The starting design was an antibody Fv modelled against an Asp23/Gls24 family envelope stress response protein from Paenibacillus. Structures and binding changes alike came from computed predictions of each variant's interface, not from measurement.

Target sequence: MMIQTSEGKVSISNQVITKITEKALRDIEGIRVVTGGLNDILSQLSSSRQSKGITIHRLDAVTNVELRIIVDYGVKIHQVCRELQQRVKNLIENITGSSIGEIFVKVEGIALD

Starting heavy chain (HC) and light chain (LC), each numbered sequentially: VH: EVQLVQSGPELKKPGASVKVSCKASGYNIAESIMNWVRQAPGQGLEWMGWILGLIDQTTYADDFKGRFVFSLDTSVSTAYLQISSLKAEDTAVYYCERVSKESNWGQGTLVTVSS VL: DIQVTQSPSSLSASVGDRVTITCITSTDISTFLNWYQQKPGKVPKLLISGASTLLPGVPSRFSGSGSGTDFTLTISSLQPEDVATYYCLQTYGDIWTFGQGTKVEIK

Here is the predicted structure of the unmutated complex.
Amino acid sequence: MMIQTSEGKVSISNQVITKITEKALRDIEGIRVVTGGLNDILSQLSSSRQSKGITIHRLDAVTNVELRIIVDYGVKIHQVCRELQQRVKNLIENITGSSIGEIFVKVEGIALD
Amino acid sequence: EVQLVQSGPELKKPGASVKVSCKASGYNIAESIMNWVRQAPGQGLEWMGWILGLIDQTTYADDFKGRFVFSLDTSVSTAYLQISSLKAEDTAVYYCERVSKESNWGQGTLVTVSS
Amino acid sequence: DIQVTQSPSSLSASVGDRVTITCITSTDISTFLNWYQQKPGKVPKLLISGASTLLPGVPSRFSGSGSGTDFTLTISSLQPEDVATYYCLQTYGDIWTFGQGTKVEIK
Repeated sequence: MMIQTSEGKVSISNQVITKITEKALRDIEGIRVVTGGLNDILSQLSSSRQSKGITIHRLDAVTNVELRIIVDYGVKIHQVCRELQQRVKNLIENITGSSIGEIFVKVEGIALD
Repeated sequence: EVQLVQSGPELKKPGASVKVSCKASGYNIAESIMNWVRQAPGQGLEWMGWILGLIDQTTYADDFKGRFVFSLDTSVSTAYLQISSLKAEDTAVYYCERVSKESNWGQGTLVTVSS
Repeated sequence: DIQVTQSPSSLSASVGDRVTITCITSTDISTFLNWYQQKPGKVPKLLISGASTLLPGVPSRFSGSGSGTDFTLTISSLQPEDVATYYCLQTYGDIWTFGQGTKVEIK
């Protein structure tokens, strides 16, 4: 069951929000989603799969999105994080006609490629 | 500004297929939800489902799973509804509708299925 | 699936009358309900989104209210050009559902 706590013309599921967010991540150079670790192992054991590095928090009247990312060596981290936040917010708001809350970005590492 | 222009009326026999087009202008067709809505003669509106090209996702109402297929061709900014194995009860006007902060509807496409 | 019960199925009223149309949903859908107008022989037109937000160009005699399960479209003073069938659409669930429509006529 989808729970919707924000105003808007159209309600969309967490799975759709996750897919929109994954598309935004793939379109921005210099970042990648966090993969691996204990969360992946627990997800596989629980017979359900959560989207890696993307967590959606629906609390009260607000939907928030948390992103855990790895940035490529040499990127301007602050700029890339803002671009990601802006792109995700714009896509979801355009698609739903709704306001969303915060896009939280946690940089968890630097990739050496 | 935004326009949705649908293909013309179709007269088909049972068992045939039809492909209704909905050409969009004034926005990026892949970045909005496109609904398909059916209205049989003298009946109300019936939501068939939607397509969101950005993530290659479709959703169909239960009655429209199977013979009904939504698709997009972004190179020509056009959405398609294909109906296979046509039945007489498929006779209806089919609308495309963009989900937006405006009211954006195609003009409708009458599909008539008659032996 | 979320059921939507729209009432009445039809009504006939005089110019200037207050008209009320109701949609009731089987589960709490917050404010994710839209209202559409379809004049005879025309394509549908979105009037109200999110239960209460009038689209640009919609006359102020139209209003929408409600949240949860009970929703109302009101025409404060019916005009001849308001002859149409009105539909609600719930957009909360994965599967969206139109009400069956309310045909509005002038006496």

HC I33, L52, L54 and I55 lay against a helical face formed by target K19, I20, K23, L91 and I95, flanked by polar contacts from HC E31 and Q57. CDR-H3 and the LC held the target loop around K9, V10 and S11. This design was the first baseline.

The first mutant combined HC E31->W and HC Q57->D. E31 had formed a salt bridge with target R87 and touched L91, while Q57 had hydrogen-bonded to target K19. Predicted engagement of the target waned sharply, and no reliable pose emerged. Lost charge pairing or the shorter reach of aspartate could have been responsible.

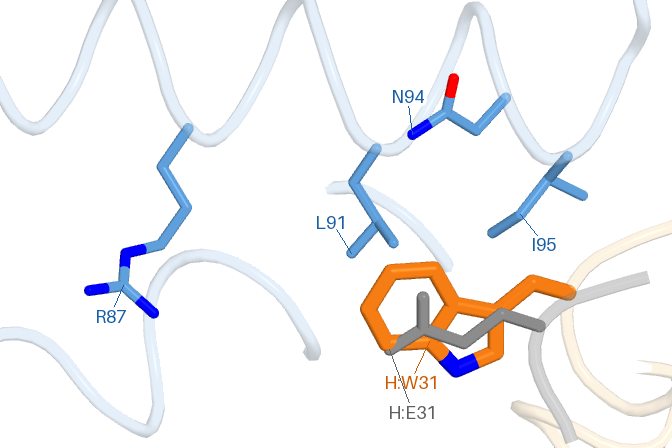
HC E31->W near target R87, L91, N94 and I95, with the old side chain gray, the new one orange and the target blue. Each close-up shows one of several predicted models, with close polar atoms joined by dashes; the text goes by what most predictions agree on, which may be fewer bonds.

HC L54->V was paired with LC F32->E. L54, in CDR-H2, had contacted target I20, K23 and L91; F32, in CDR-L1, had covered target Q4, E7, G8, V10 and S11. Relative to the baseline, the pair greatly weakened the modelled association. The complex could not be placed with confidence, perhaps because both sites lost nonpolar surface.

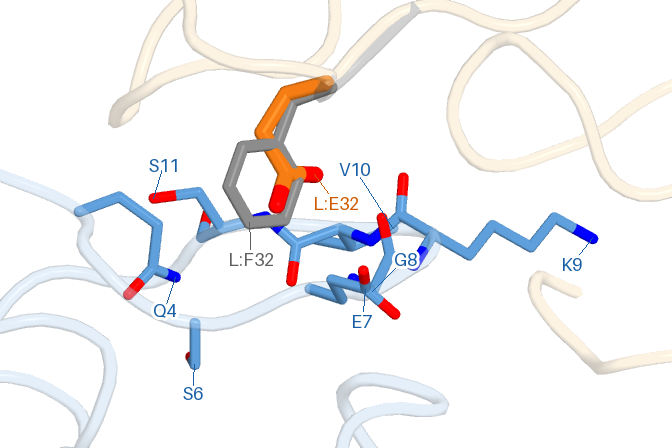
LC F32->E laid onto the earlier pose, near target E7, G8, V10 and S11.

HC I55->M and LC F32->D replaced an isoleucine resting on target K19 and I20 and the same phenylalanine. The computed interaction became far weaker, with no dependable pose. Burying a carboxylate near target V10 would be costly, although methionine may have contributed.

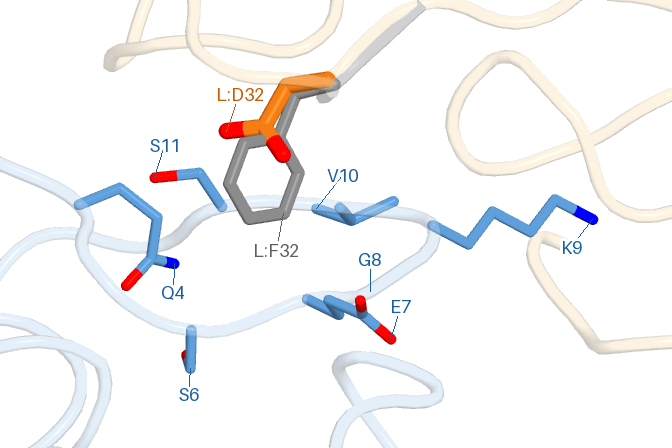
LC F32->D laid onto the earlier pose, near target G8, V10 and S11.

HC L54->G with LC F32->R revisited the leucine on the helices and the ring on the loop. Following these substitutions, the Fv was predicted to bind much more weakly, and its placement was uncertain. Positive charge offered no evident rescue, but deleting the leucine side chain confounded the comparison.

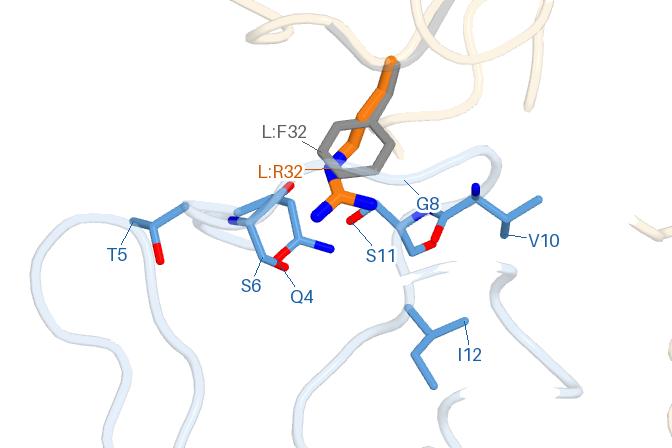
LC F32->R laid onto the earlier pose, near target Q4, G8, V10 and S11.

HC E102->S was combined with LC T91->S. E102, in CDR-H3, had made a backbone hydrogen bond to target K9; T91, in CDR-L3, had hydrogen-bonded to the target backbone at K9 and S11 and touched V10. Predicted engagement intensified greatly, and both substitutions entered the baseline. S91 preserved the threonine's contacts, whereas S102 only grazed K9. HC W50 gained target V16 and HC L52 gained target I20. Smaller side chains may have let the Fv settle closer, though neither was tested alone.

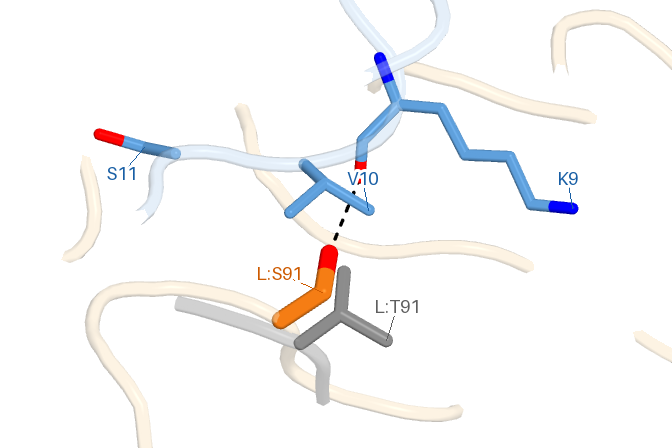
LC T91->S beside target K9, V10 and S11.

LC F32->L altered only the ring, which now rested on target G8, V10 and S11. It markedly weakened the modelled association. Leucine reached the same residues, but LC Y92 and D94 lost their packing against target S11 and S13. Hydrophobicity alone seemed insufficient; the broad, flat ring probably helped seat the loop.

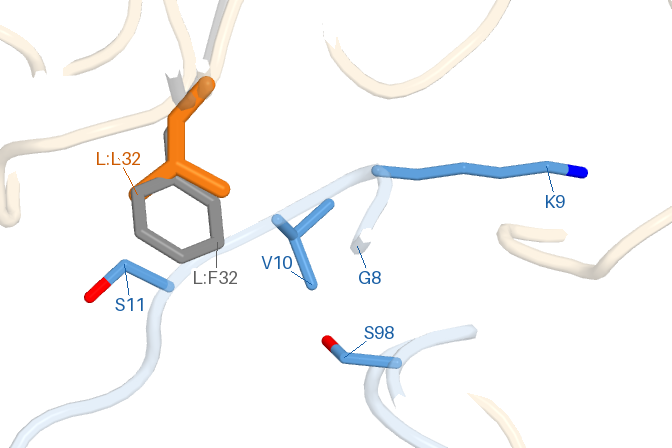
LC F32->L beside target G8, V10 and S11.

LC D94->M replaced a CDR-L3 aspartate that hydrogen-bonded to both the side chain and backbone of target S13. The computed interaction became far weaker. Methionine instead touched target V16, which HC W50 no longer reached. The new nonpolar contact apparently could not repay the lost hydrogen bonds.

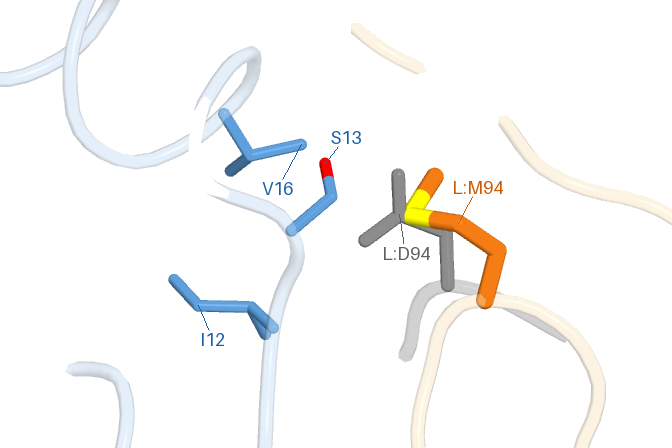
LC D94->M near target I12, S13 and V16.

HC K101->G removed a CDR-H3 side chain that leaned on target G97. Afterwards, the Fv was expected to bind about as strongly as before, and the baseline stood. Glycine made no lasting contact, suggesting that the lysine had contributed little.

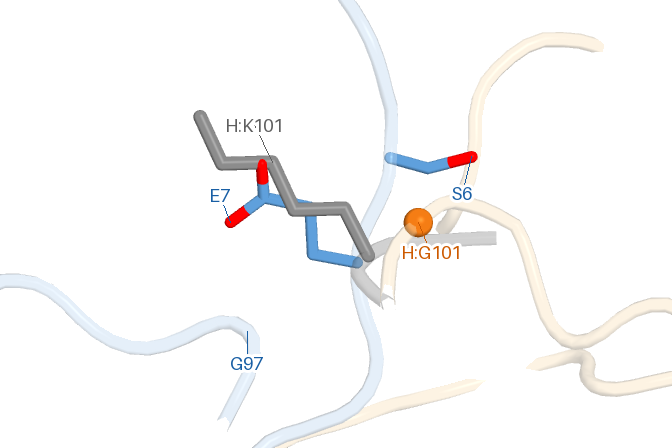
HC K101->G near target S6, E7 and G97.

HC S102->Q lengthened the serine that grazed target K9. Predicted engagement persisted essentially unchanged. Glutamine found no stable partner, consistent with a peripheral position.

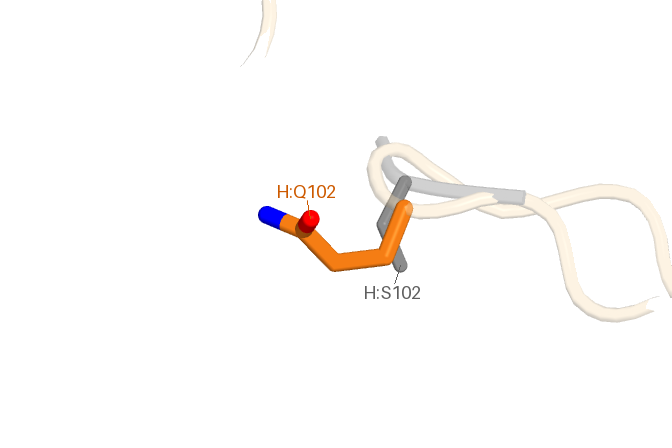
HC S102->Q, with no target residue close enough to be drawn.

LC G50->S and LC Y92->R changed a CDR-L2 glycine skimming target E7, G8 and K9 and a tyrosine lying against target S11. Together they weakened the modelled association. Serine gained a hydrogen bond to the G8 backbone, but arginine scarcely reached S11. Lost aromatic packing may have outweighed the new bond, or serine may have crowded the loop.

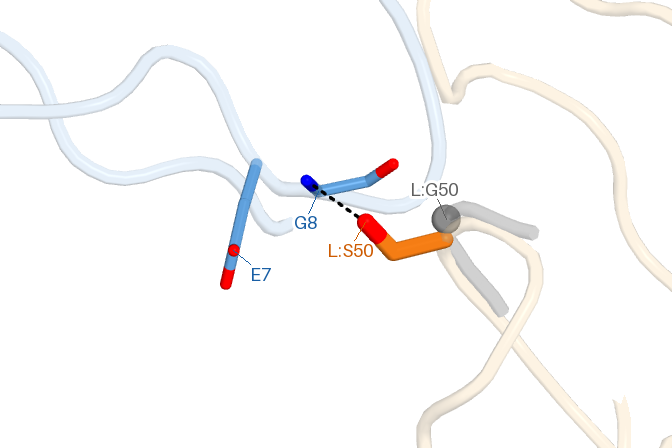
LC G50->S beside target E7 and G8.

HC S102->N was paired with LC F32->L, at the sites bordering target K9 and covering G8, V10 and S11, respectively. The computed interaction was far weaker. Asparagine had no steady partner, leucine lost G8, and LC Y92 and D94 again lost packing. The leucine, damaging on its own, was the likely cause.

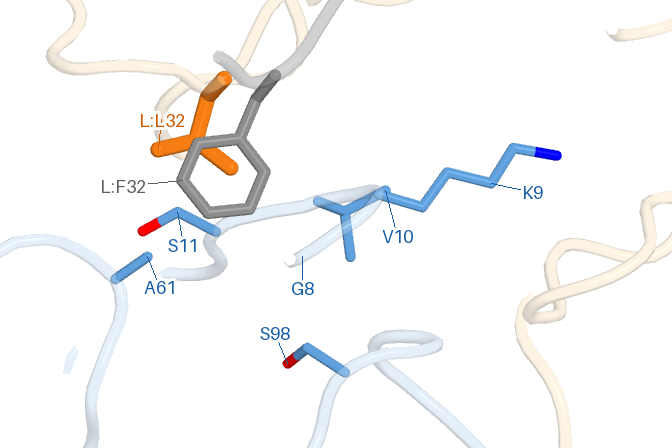
LC F32->L near target G8, K9, V10 and S11.

HC L54->M and HC E97->G changed the leucine on target I20, K23 and L91 and a glutamate salt-bridged to target K9. The Fv was predicted to bind about as strongly as before. Methionine kept the leucine's contacts, while the salt bridge vanished and K9 instead met LC T31 and F32. That rearrangement may have compensated.

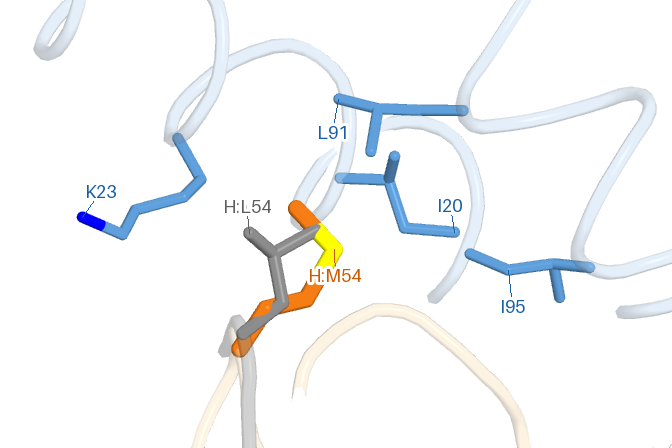
HC L54->M against target I20, K23, L91 and I95.

HC L54->F with HC S102->E enlarged the same leucine and restored the original glutamate beside target K9. Modelled engagement remained much the same. Phenylalanine retained target I20, K23 and L91, and glutamate only brushed K9. This hinted that LC T91->S had driven the earlier gain, although opposing effects could have cancelled here.

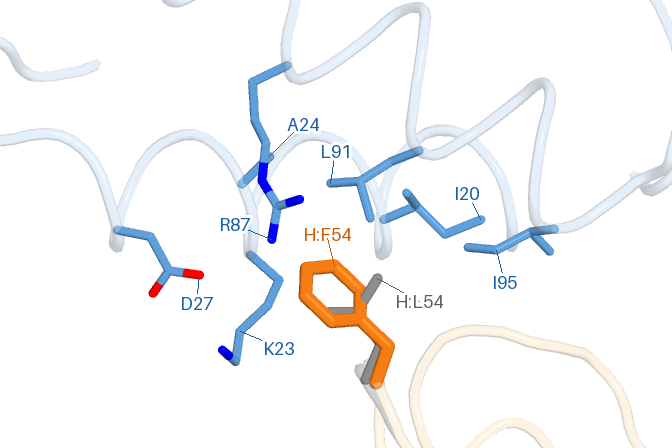
HC L54->F near target I20, K23, L91 and I95.

HC S102->Q and HC S103->N replaced neighbouring serines, both marginally in touch with target K9. They did not appreciably alter the predicted association. Neither amide held a contact, so this stretch of CDR-H3 appeared permissive.

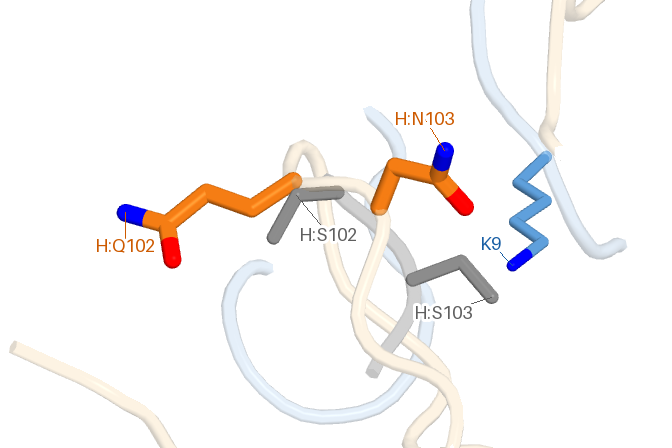
HC S102->Q and HC S103->N near target K9.

HC L54->F and LC F32->L exchanged residue types between the helical site at target I20, K23 and L91 and the loop site at G8, V10 and S11. The computed interaction became much weaker. F54 added target I95 and a backbone hydrogen bond to K23, but L32 and LC S91 both lost target V10. Extra helical contacts apparently could not offset a poorly seated loop.

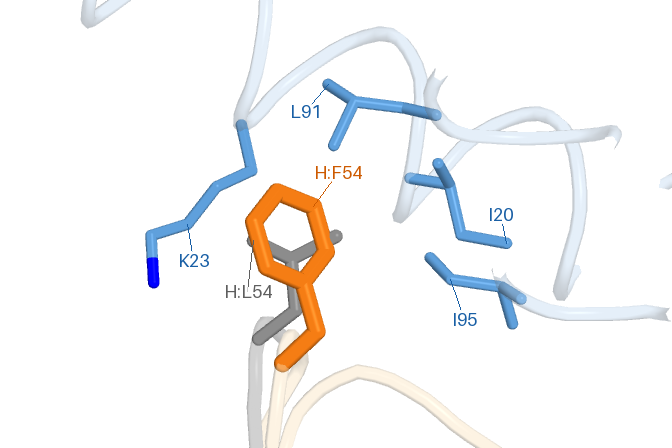
HC L54->F against target I20, K23, L91 and I95.

HC K101->P replaced the lysine leaning on target G97. Following this substitution, the Fv was predicted to bind more strongly, and the mutant became the baseline. Proline met target N94, while HC S100 traded its bond to target K9 for hydrogen bonds to the N94 and G97 backbone. The HC E97 salt bridge was lost. Since glycine had been neutral here, proline probably helped by constraining CDR-H3 in a useful shape.

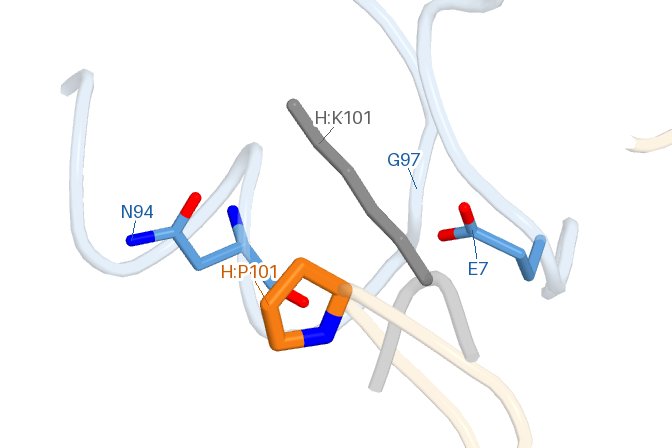
HC K101->P near target E7, N94 and G97.

LC S30->E and LC W96->R changed a CDR-L1 serine with no steady target contact and a CDR-L3 tryptophan resting on target V10. Predicted engagement intensified, and both were retained. E30 formed a salt bridge with target R58, R96 hydrogen-bonded to the target S11 backbone, and HC V99 gained target G8 and V10. Either new polar contact could have explained the gain.

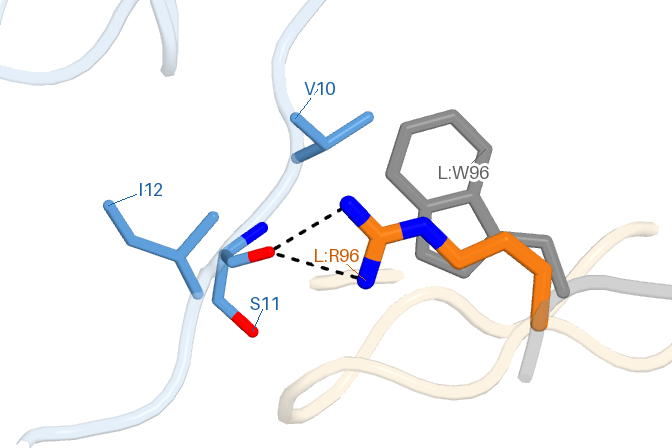
LC W96->R beside target V10, S11 and I12.

That mutant was the best overall, carrying HC K101->P and E102->S with LC S30->E, T91->S and W96->R. Its interface was confidently modelled, and its predicted binding far exceeded that of the start.

Final sequences: VH: EVQLVQSGPELKKPGASVKVSCKASGYNIAESIMNWVRQAPGQGLEWMGWILGLIDQTTYADDFKGRFVFSLDTSVSTAYLQISSLKAEDTAVYYCERVSPSSNWGQGTLVTVSS VL: DIQVTQSPSSLSASVGDRVTITCITSTDIETFLNWYQQKPGKVPKLLISGASTLLPGVPSRFSGSGSGTDFTLTISSLQPEDVATYYCLQSYGDIRTFGQGTKVEIK

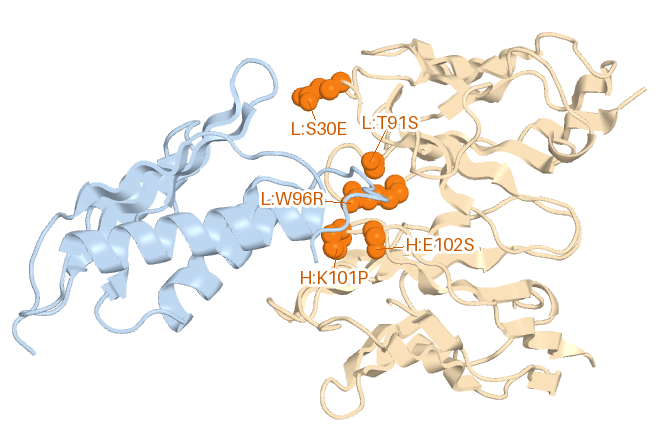
The whole final complex, with the target pale blue, the binder pale orange and side chains that differ from the start as orange spheres.

The predictions favored a binder that gripped both the target's loop and its helices. At the loop, they favored phenylalanine at LC 32 over target V10 and S11, a small hydroxyl residue at LC 91, and aspartate at LC 94 to hydrogen-bond with target S13. At the helices, they favored a sizeable hydrophobic residue at HC 54 (leucine, methionine or phenylalanine) against target I20 and L91, and proline at HC 101 beside target N94. The best design also paired HC E31 with target R87, LC E30 with target R58, and LC R96 with the target S11 backbone, though none was tested alone. HC 102 and 103 appeared tolerant, and the salt bridge to target K9 dispensable. The clearest changes to avoid were leucine at LC 32 and methionine at LC 94; charge at LC 32, small residues at HC 54 and the loss of LC Y92 were suspect, having appeared only in unfavorable pairs.